# Designing a minibinder against a four helix bundle protein from Pandoraea

The target is a four helix bundle protein from Pandoraea.

Target sequence: MKRILGEKVTQHCVDMLDLMALANASKLEARAEYIERLLTVQRTVTVLLHVGHDARYLSPKLWAESIELLGSIGKQAGGWLKSANKAPAA

Starting binder sequence: MAKKKSDEDEDEEKFEKVILKTIKIIAKALAEILEVPDLSDAERKRKAASIFKESAELLLAIFKEVNGGDSEAVERVEELFERFEKDEEELQ

Structure prediction before any mutation:
């Protein structure tokens, strides 16, 4: 169970890195779409860690630090999405 | 409720290391990308490629330690690293 959780979180983090790079290289609607996918993955990781926390698979330290970091990712990506959506499309 | 060292404790330490370090790398990369200043387009892209390359390198080290050299996760990160390295070189 813990190993499967770690593997899923790991794969999602690789997805987030890839999506950040794709968003950075893209413009306009494509950029916004990549950032939205980044946020979706961030929420999925947050849910996975929440489930792991509720099942008591996570130490209190791991839970506290990871949820703070994921919150920071969500806040920053949300701000990035707002900036991308305000960019003139036409 | 005394402390116990067991096989599960060793797995827990690996699990904790992988999860936390990996999330830290992603959070740091995102913060750095968003802080890249208004430079020439080429300089901004080169700095971004360097940030992404560094992030991929760190993930690769973690994944190789835990998963070995032939896991799917390692292969994915190696491809990203090569892509970011090419981006960095093309923008020098």
């Amino acid at each position: 169970m813990k190993r499967i959780l770690g593997e899923k979180v790991t794969q999602h983090c690789v997805d987030m890195l890839d999506l950040m790079a794709l968003a950075n290289a893209s413009k306009l609607e494509a950029r916004a779409e990549y950032i939205e996918r980044l946020l979706t993955v961030q929420r999925t990781v947050t849910v996975l860690l929440h489930v792991g926390h509720d099942a008591r698979y996570l130490s209190p330290k791991l839970w506290a630090e990871s949820i703070e970091l994921l919150g920071s990712i969500g806040k920053q990506a949300g701000g990035w999405l707002k900036s991308a959506n305000k960019a003139p499309a036409a | 409720m005394a402390k116990k060292k067991s096989d599960e404790d060793e797995d827990e330490e690996k699990f904790e290391k992988v999860i936390l370090k990996t999330i830290k790398i992603i959070a740091k990369a995102l913060a750095e990308i968003l802080e890249v200043p208004d430079l020439s387009d080429a300089e901004r892209k080169r700095k971004a490629a360097s940030i992404f390359k560094e992030s991929a390198e760190l993930l690769l080290a973690i994944f190789k330690e835990v998963n070995g050299g032939d896991s799917e996760a390692v292969e994915r990160v190696e491809e990203l690293f090569e892509r970011f390295e090419k981006d960095e070189e093309e923008l020098q």

Every structure and every change in binding described here is a computed prediction, not a measurement.

## 1. D41->E and F63->Y

The first mutant makes the swaps D41->E and F63->Y in the binder, and predicted affinity stays about the same. Both lie in helix 2. Position 41 has no stable contact with the target in either form, while tyrosine at 63 rests against target T10 and V14 just as phenylalanine does. The added hydroxyl seems to be tolerated without offering anything. The starting design remains the best so far.

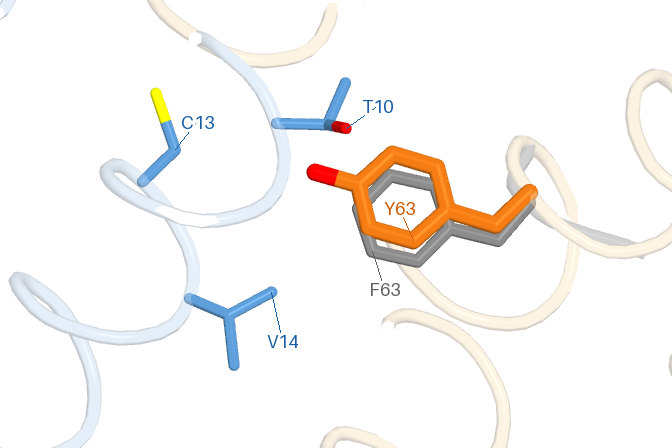
Binder swap F63->Y beside target T10, C13 and V14, with the old side chain gray, the new one orange and target residues blue. In every panel, a dashed line is a polar contact in that particular model; some don't hold up in repeat predictions, and the text doesn't count them.

## 2. A29->H and F63->Y

When A29->H accompanies F63->Y, predicted affinity decreases sharply. Position 29, in helix 1, only grazes target M20 before and after. Binder Y63 keeps target T10 but loses V14, and binder I26 and L30 lose target C13 and A77, respectively. Since the tyrosine is tolerated in mutant 1, suspicion falls on the histidine, whose bulky polar ring may disturb how helix 1 sits. Neither swap is kept.

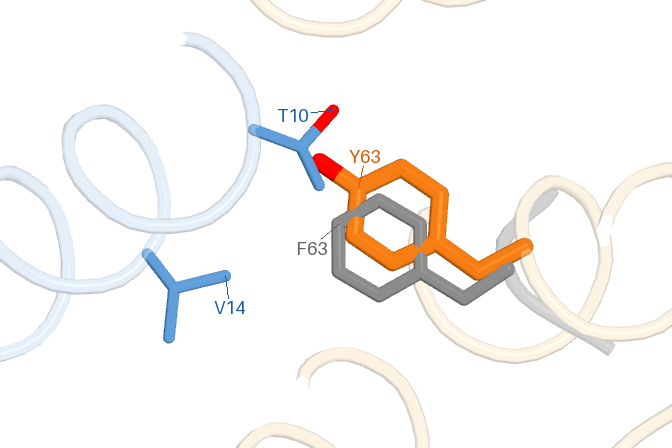
Binder swap F63->Y with target T10 and V14.

## 3. D11->E and L80->A

The pair D11->E and L80->A is predicted to weaken binding. In helix 1, the longer acid at 11 gains only a faint contact with target R3. In helix 3, L80 lies against target D18, which alanine can hardly reach. That lost packing is the likelier cause, and the mutant is dropped.

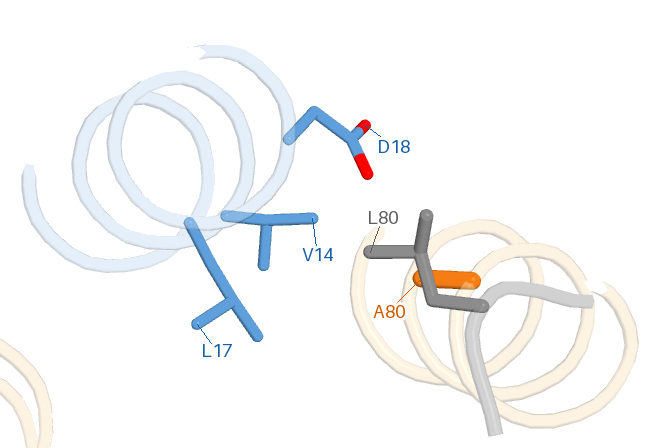
Binder swap L80->A near target V14, L17 and D18.

## 4. I19->L and L30->A

With I19->L and L30->A, both in helix 1, predicted affinity is lower. Binder I19 meets target G6, V9 and L62, whereas the differently branched leucine retains only V9. Binder L30 nestles among target M20, I73, Q76, A77 and W80, whereas alanine merely brushes M20 and Q76. Either loss of nonpolar packing could explain the result, and new contacts elsewhere do not compensate. Both original residues stay.

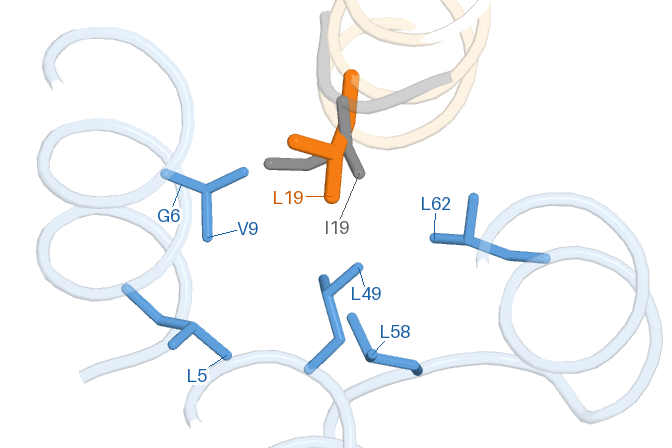
Binder swap I19->L among target L5, G6, V9, L49, L58 and L62.

## 5. I26->V and L80->Q

Combining I26->V with L80->Q is expected to reduce affinity. Binder I26, in helix 1, fits against target C13, M16, L17 and I73; valine, a carbon smaller, loses L17. Glutamine at 80 stays against target D18 and adds a hydrogen bond to it. An exposed hydrogen bond competes with water, so it may not repay the hydrophobic surface given up at these positions. The pair is discarded.

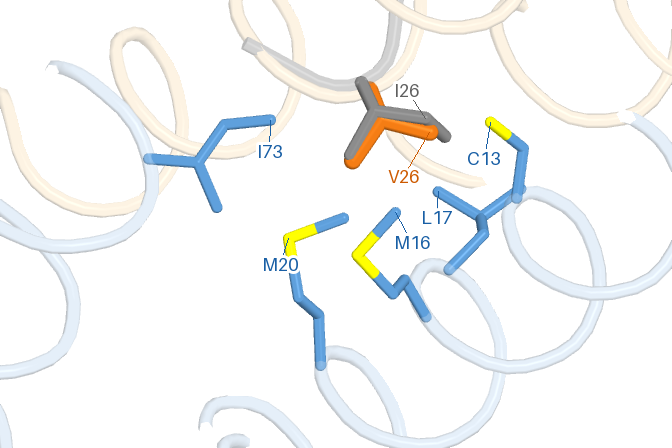
Binder swap I26->V with target C13, M16, L17, M20 and I73.

## 6. E35->A and F52->S

The swaps E35->A and F52->S are predicted to be harmless. Position 35, in helix 1, makes no lasting target contact. In helix 2, F52 covers target L17, M20, A21 and N24, while serine only skims L17 and A21. Shedding a whole ring costs surprisingly little, perhaps because binder I33 now reaches target M20 and binder R44 hydrogen bonds to target N24. With no gain, the starting design stands.

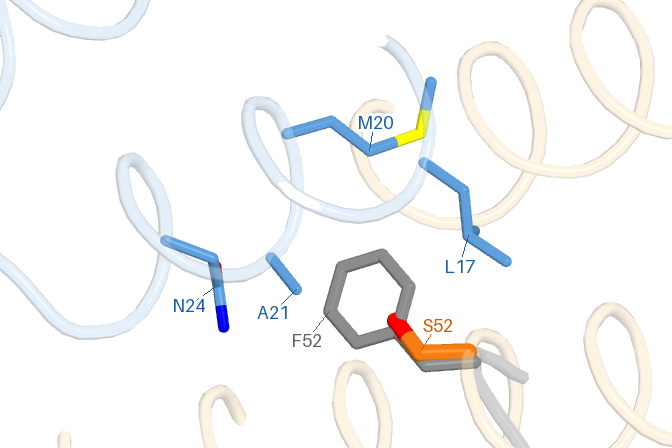
Binder swap F52->S facing target L17, M20, A21 and N24.

## 7. A27->Y and A56->M

Predicted affinity decreases with A27->Y and A56->M. In helix 1, A27 touches target I73, and tyrosine extends the contact to L69 and S72. In helix 2, position 56 stays at the fringe of target L17. Meanwhile, binder L30 loses target A77 and binder F84 loses target L17. The added bulk may push neighboring surfaces apart, and both alanines are retained.

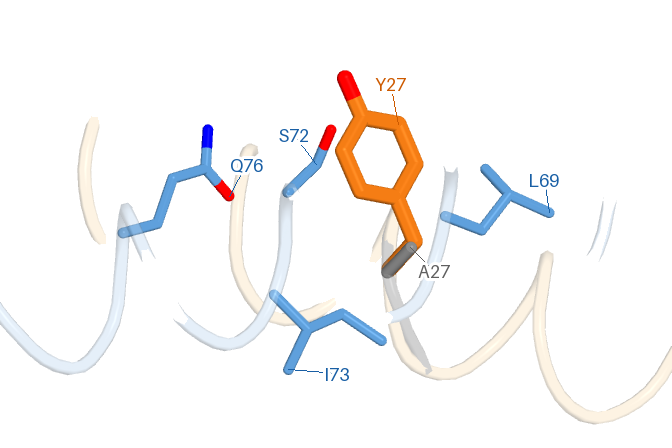
Binder swap A27->Y beside target L69, S72, I73 and Q76.

## 8. T22->M and I26->W

The mutant carrying T22->M and I26->W has lower predicted affinity. Methionine at 22 keeps target C13 and adds T10. Tryptophan at 26 keeps target M16 and I73 but trades C13 and L17 for M20, Q42 and L70. Further along helix 1, binder I19 loses target G6 and L62, suggesting that the larger side chains shift the helix. Neither is carried forward.

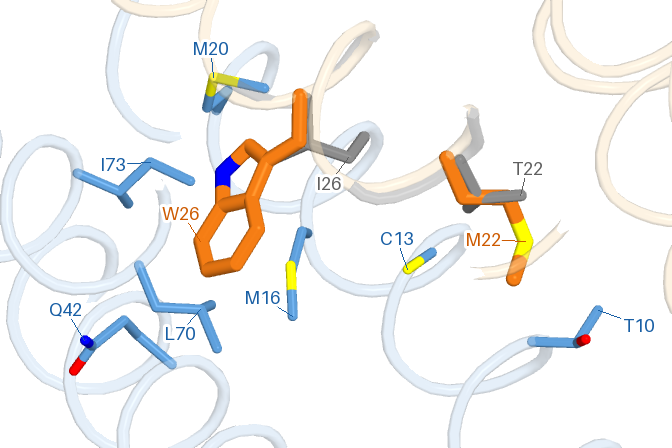
Binder swaps I26->W and T22->M with target T10, C13, M16, M20, Q42, L70 and I73.

## 9. I26->A and F63->L

Together, I26->A and F63->L are predicted to be harmful. Alanine at 26 replaces the snug fit of isoleucine with glancing contacts to target M16, M20 and I73. Leucine at 63 holds target T10 but lets go of V14. Both swaps remove hydrophobic contact, so either may contribute, and the starting design is still the best so far.

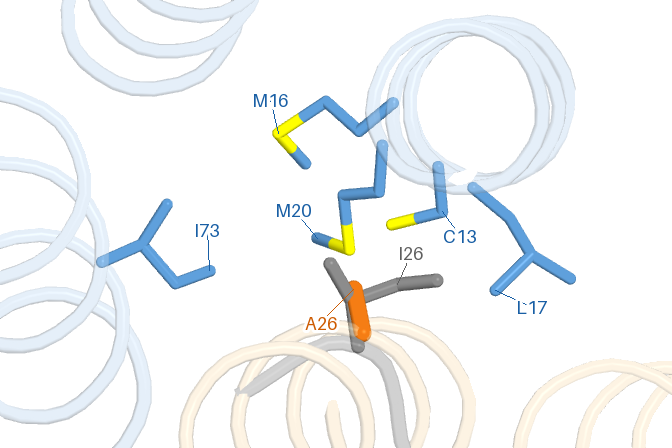
Binder swap I26->A with target C13, M16, L17, M20 and I73.

## 10. A31->N and P37->Q

With A31->N and P37->Q, predicted affinity increases. Position 31 only brushes target Q76 in either form. At the end of helix 1, P37 has no stable target contact, but glutamine hydrogen bonds to target N24, R31 and W80 and leans on the W80 ring. Binder I33 also meets W80, and binder R44 hydrogen bonds to the side chain and backbone of target N24.

An amide can both donate and accept hydrogen bonds, which suits this polar patch. Glutamine is therefore the likelier contributor, although the swaps are not tested apart. Both are kept, and this mutant becomes the best design so far.

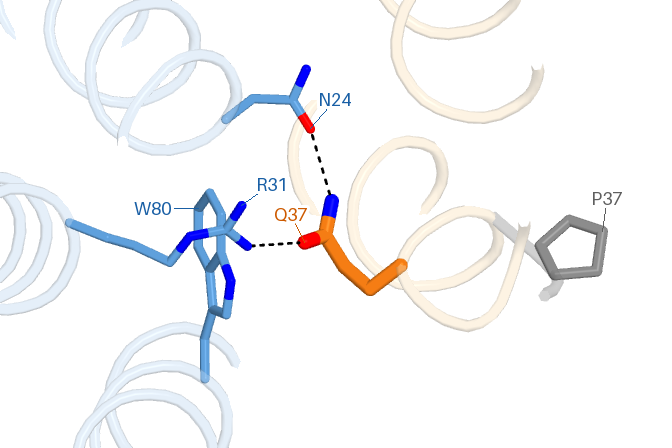
Binder swap P37->Q with target N24, R31 and W80, the old binder superimposed on the new pose.

## 11. K24->Q and I33->M

Adding K24->Q and I33->M to the new best design leaves predicted affinity essentially unchanged. Both sit in helix 1. Glutamine at 24 lies against target L69, as lysine does. Methionine at 33 keeps target W80 and adds N24, but binder Q37 loses its packing against W80 and binder E16 its hydrogen bond to target S59. Gains and losses may cancel, and neither swap is adopted.

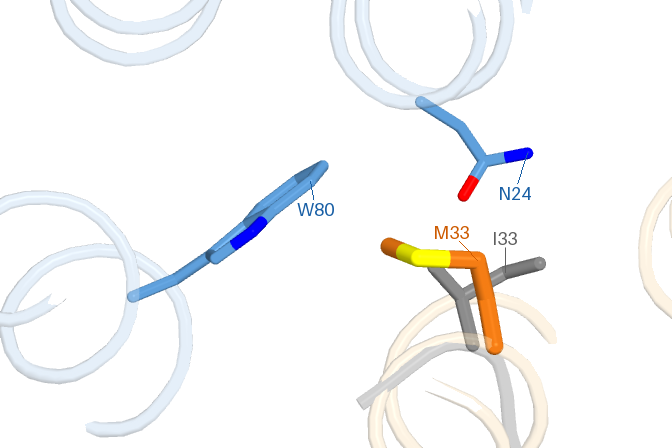
Binder swap I33->M next to target N24 and W80.

## 12. F52->M and E72->A

The pair F52->M and E72->A is predicted to have little effect on binding. Methionine at 52 preserves the nonpolar contacts with target L17, M20 and A21, giving up N24. In helix 3, alanine at 72 loses only a marginal contact with target Q11. Position 52 again appears tolerant, and the best design so far is unchanged.

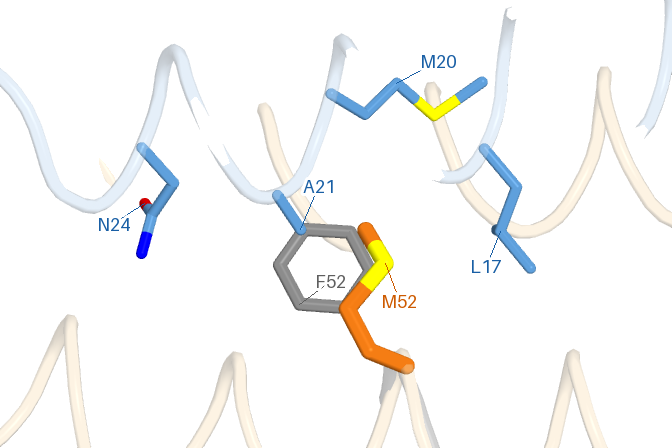
Binder swap F52->M facing target L17, M20, A21 and N24.

## 13. F15->I and N67->F

The pair F15->I and N67->F is predicted to strengthen binding. In helix 1, F15 contacts target K2, L5, G6 and L58, while the smaller isoleucine meets K2 and R3. Binder E12 and E16 now settle against target K2, with E16 gaining a salt bridge to it. In helix 2, N67 has no lasting contact, but phenylalanine lies across target E7 and T10.

The benefit could come from surface newly buried by the ring, from better charge pairing around target K2, or from both. These swaps join N31 and Q37 in the best design so far.

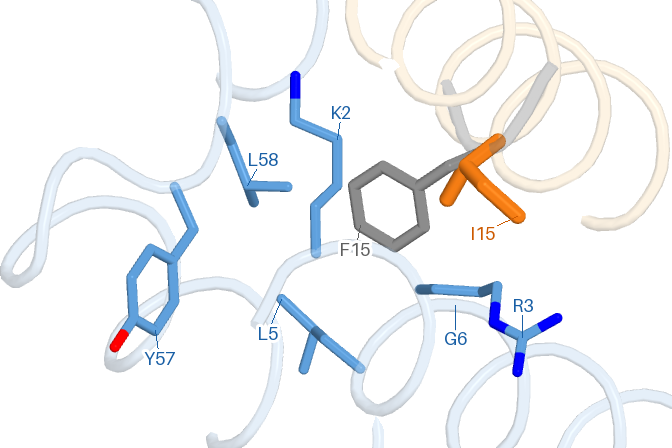
Binder swap F15->I among target K2, R3, L5, G6, Y57 and L58.

## 14. I26->P and R76->Y

Introducing I26->P and R76->Y is expected to reduce affinity. Proline at 26 keeps target C13 and M16 but loses L17 and I73; lacking a backbone NH, it also tends to distort helices. In helix 3, tyrosine at 76 touches target Q11 and V14 and hydrogen bonds to D15, but forfeits the arginine's salt bridges with target D15 and D18. Either change could be responsible, and both are dropped.

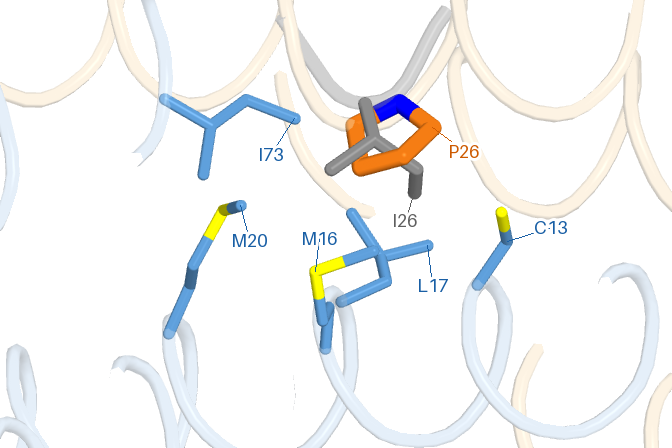
Binder swap I26->P with target C13, M16, L17, M20 and I73.

## 15. I33->T and E79->A

Predicted affinity holds steady with I33->T and E79->A. Threonine at 33, branched like isoleucine, maintains contact with target W80 and adds M20, which may explain why it is tolerated. Position 79, in helix 3, does not engage the target in either form. The swaps are not kept.

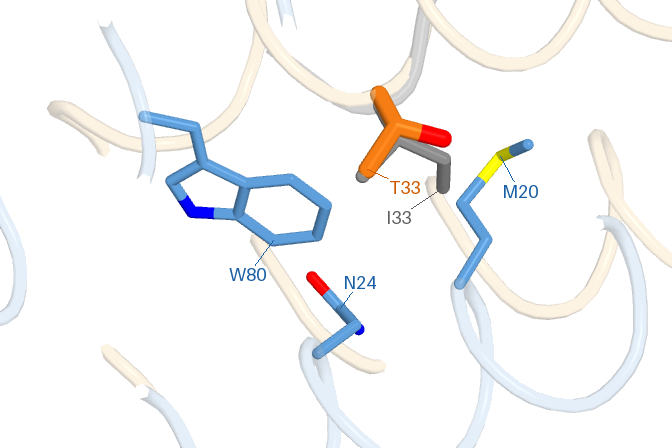
Binder swap I33->T near target M20, N24 and W80.

## 16. E12->D and E89->K

The swaps E12->D and E89->K are predicted to be harmless. The shorter aspartate at 12 still touches target K2 but no longer forms a salt bridge with it. This may matter little because binder E16 pairs with the same lysine. The charge reversal at 89, late in helix 3, involves no stable target contact. The best design so far stands.

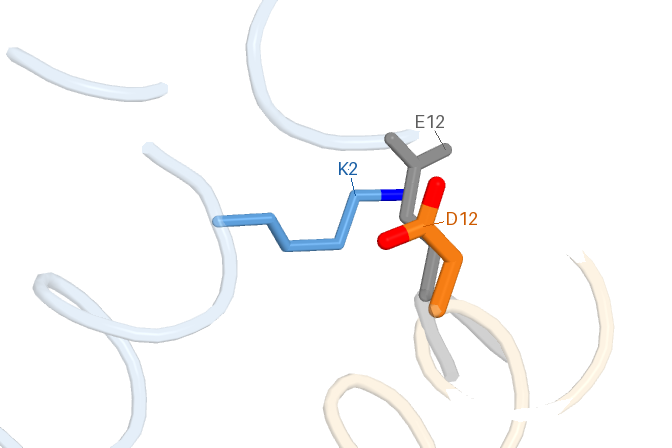
Binder swap E12->D beside target K2.

## 17. K24->L and K45->L

With K24->L and K45->L, predicted affinity is about the same. Leucine at 24 contacts target L69, as lysine and glutamine do, suggesting that this contact needs no charge. In helix 2, K45 grazes target N24 and A25, while leucine sits more firmly against A25. The extra packing brings no evident benefit, and the mutant is set aside.

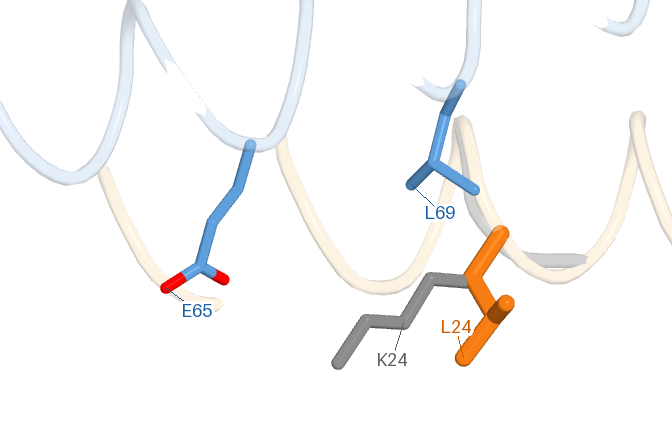
Binder swap K24->L with target E65 and L69.

## 18. I19->M and I26->L

Combining I19->M with I26->L is expected to leave affinity much as it is. Flexible methionine at 19 keeps target G6 and L62 and adds V9. Leucine at 26 keeps target C13, M16 and L17, exchanging I73 for M20. Similar size and hydrophobicity appear to preserve the fit, but neither swap is carried forward.

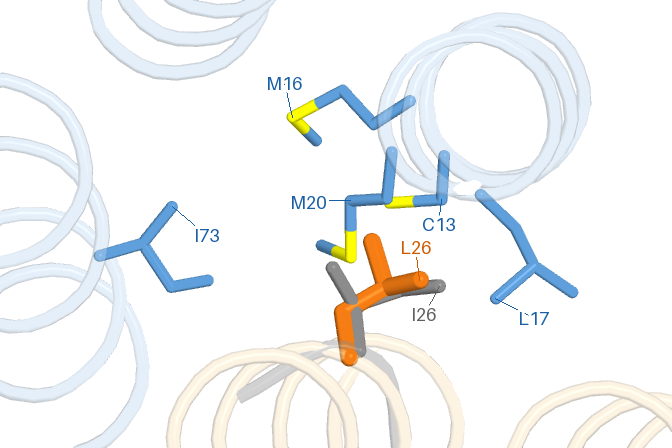
Binder swap I26->L with target C13, M16, L17, M20 and I73.

## The resulting design

The best design overall is mutant 13, which carries F15->I, A31->N, P37->Q and N67->F. Its predicted affinity is much higher than that of the starting design, and its interface is modelled with confidence.

Final binder sequence: MAKKKSDEDEDEEKIEKVILKTIKIIAKALNEILEVQDLSDAERKRKAASIFKESAELLLAIFKEVFGGDSEAVERVEELFERFEKDEEELQ

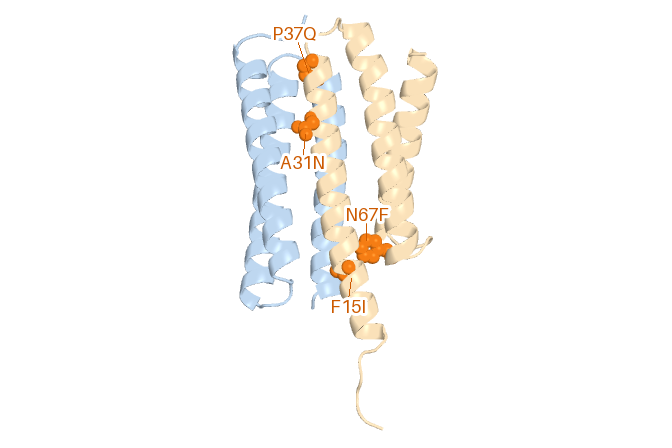
The final complex, with the target pale blue, the binder pale orange and side chains that differ from the start as orange spheres.

## What this target wants from a binder

The predictions favor a ridge of medium-sized hydrophobic side chains along binder helix 1, including I19, I23, I26 and L30. Because swaps come in pairs, preferences at single positions are inferences. Position 26 has the clearest pattern: isoleucine or leucine fits, while every mutant with alanine, valine, proline or tryptophan there has lower predicted affinity. Position 19 accepts isoleucine or methionine.

Around this ridge, the predictions favor binder Q37, together with N31, for hydrogen bonding to target N24, R31 and W80. They also favor binder F67 over target E7 and T10, together with binder I15. Complementary charges complete the interface: binder E12 and E16 pair with target K2, and binder R76 and R83 with the acidic patch at target D15 and D18. Binder positions 24, 33 and 52 contact the target yet tolerate varied side chains.

The changes to avoid, as far as these predictions go, are added bulk at binder A27 and especially A29, trimming L30 or L80 to alanine, and removing the charge at R76. Filling the hydrophobic site without crowding it, while adding contacts at its edges, gives the highest predicted affinity.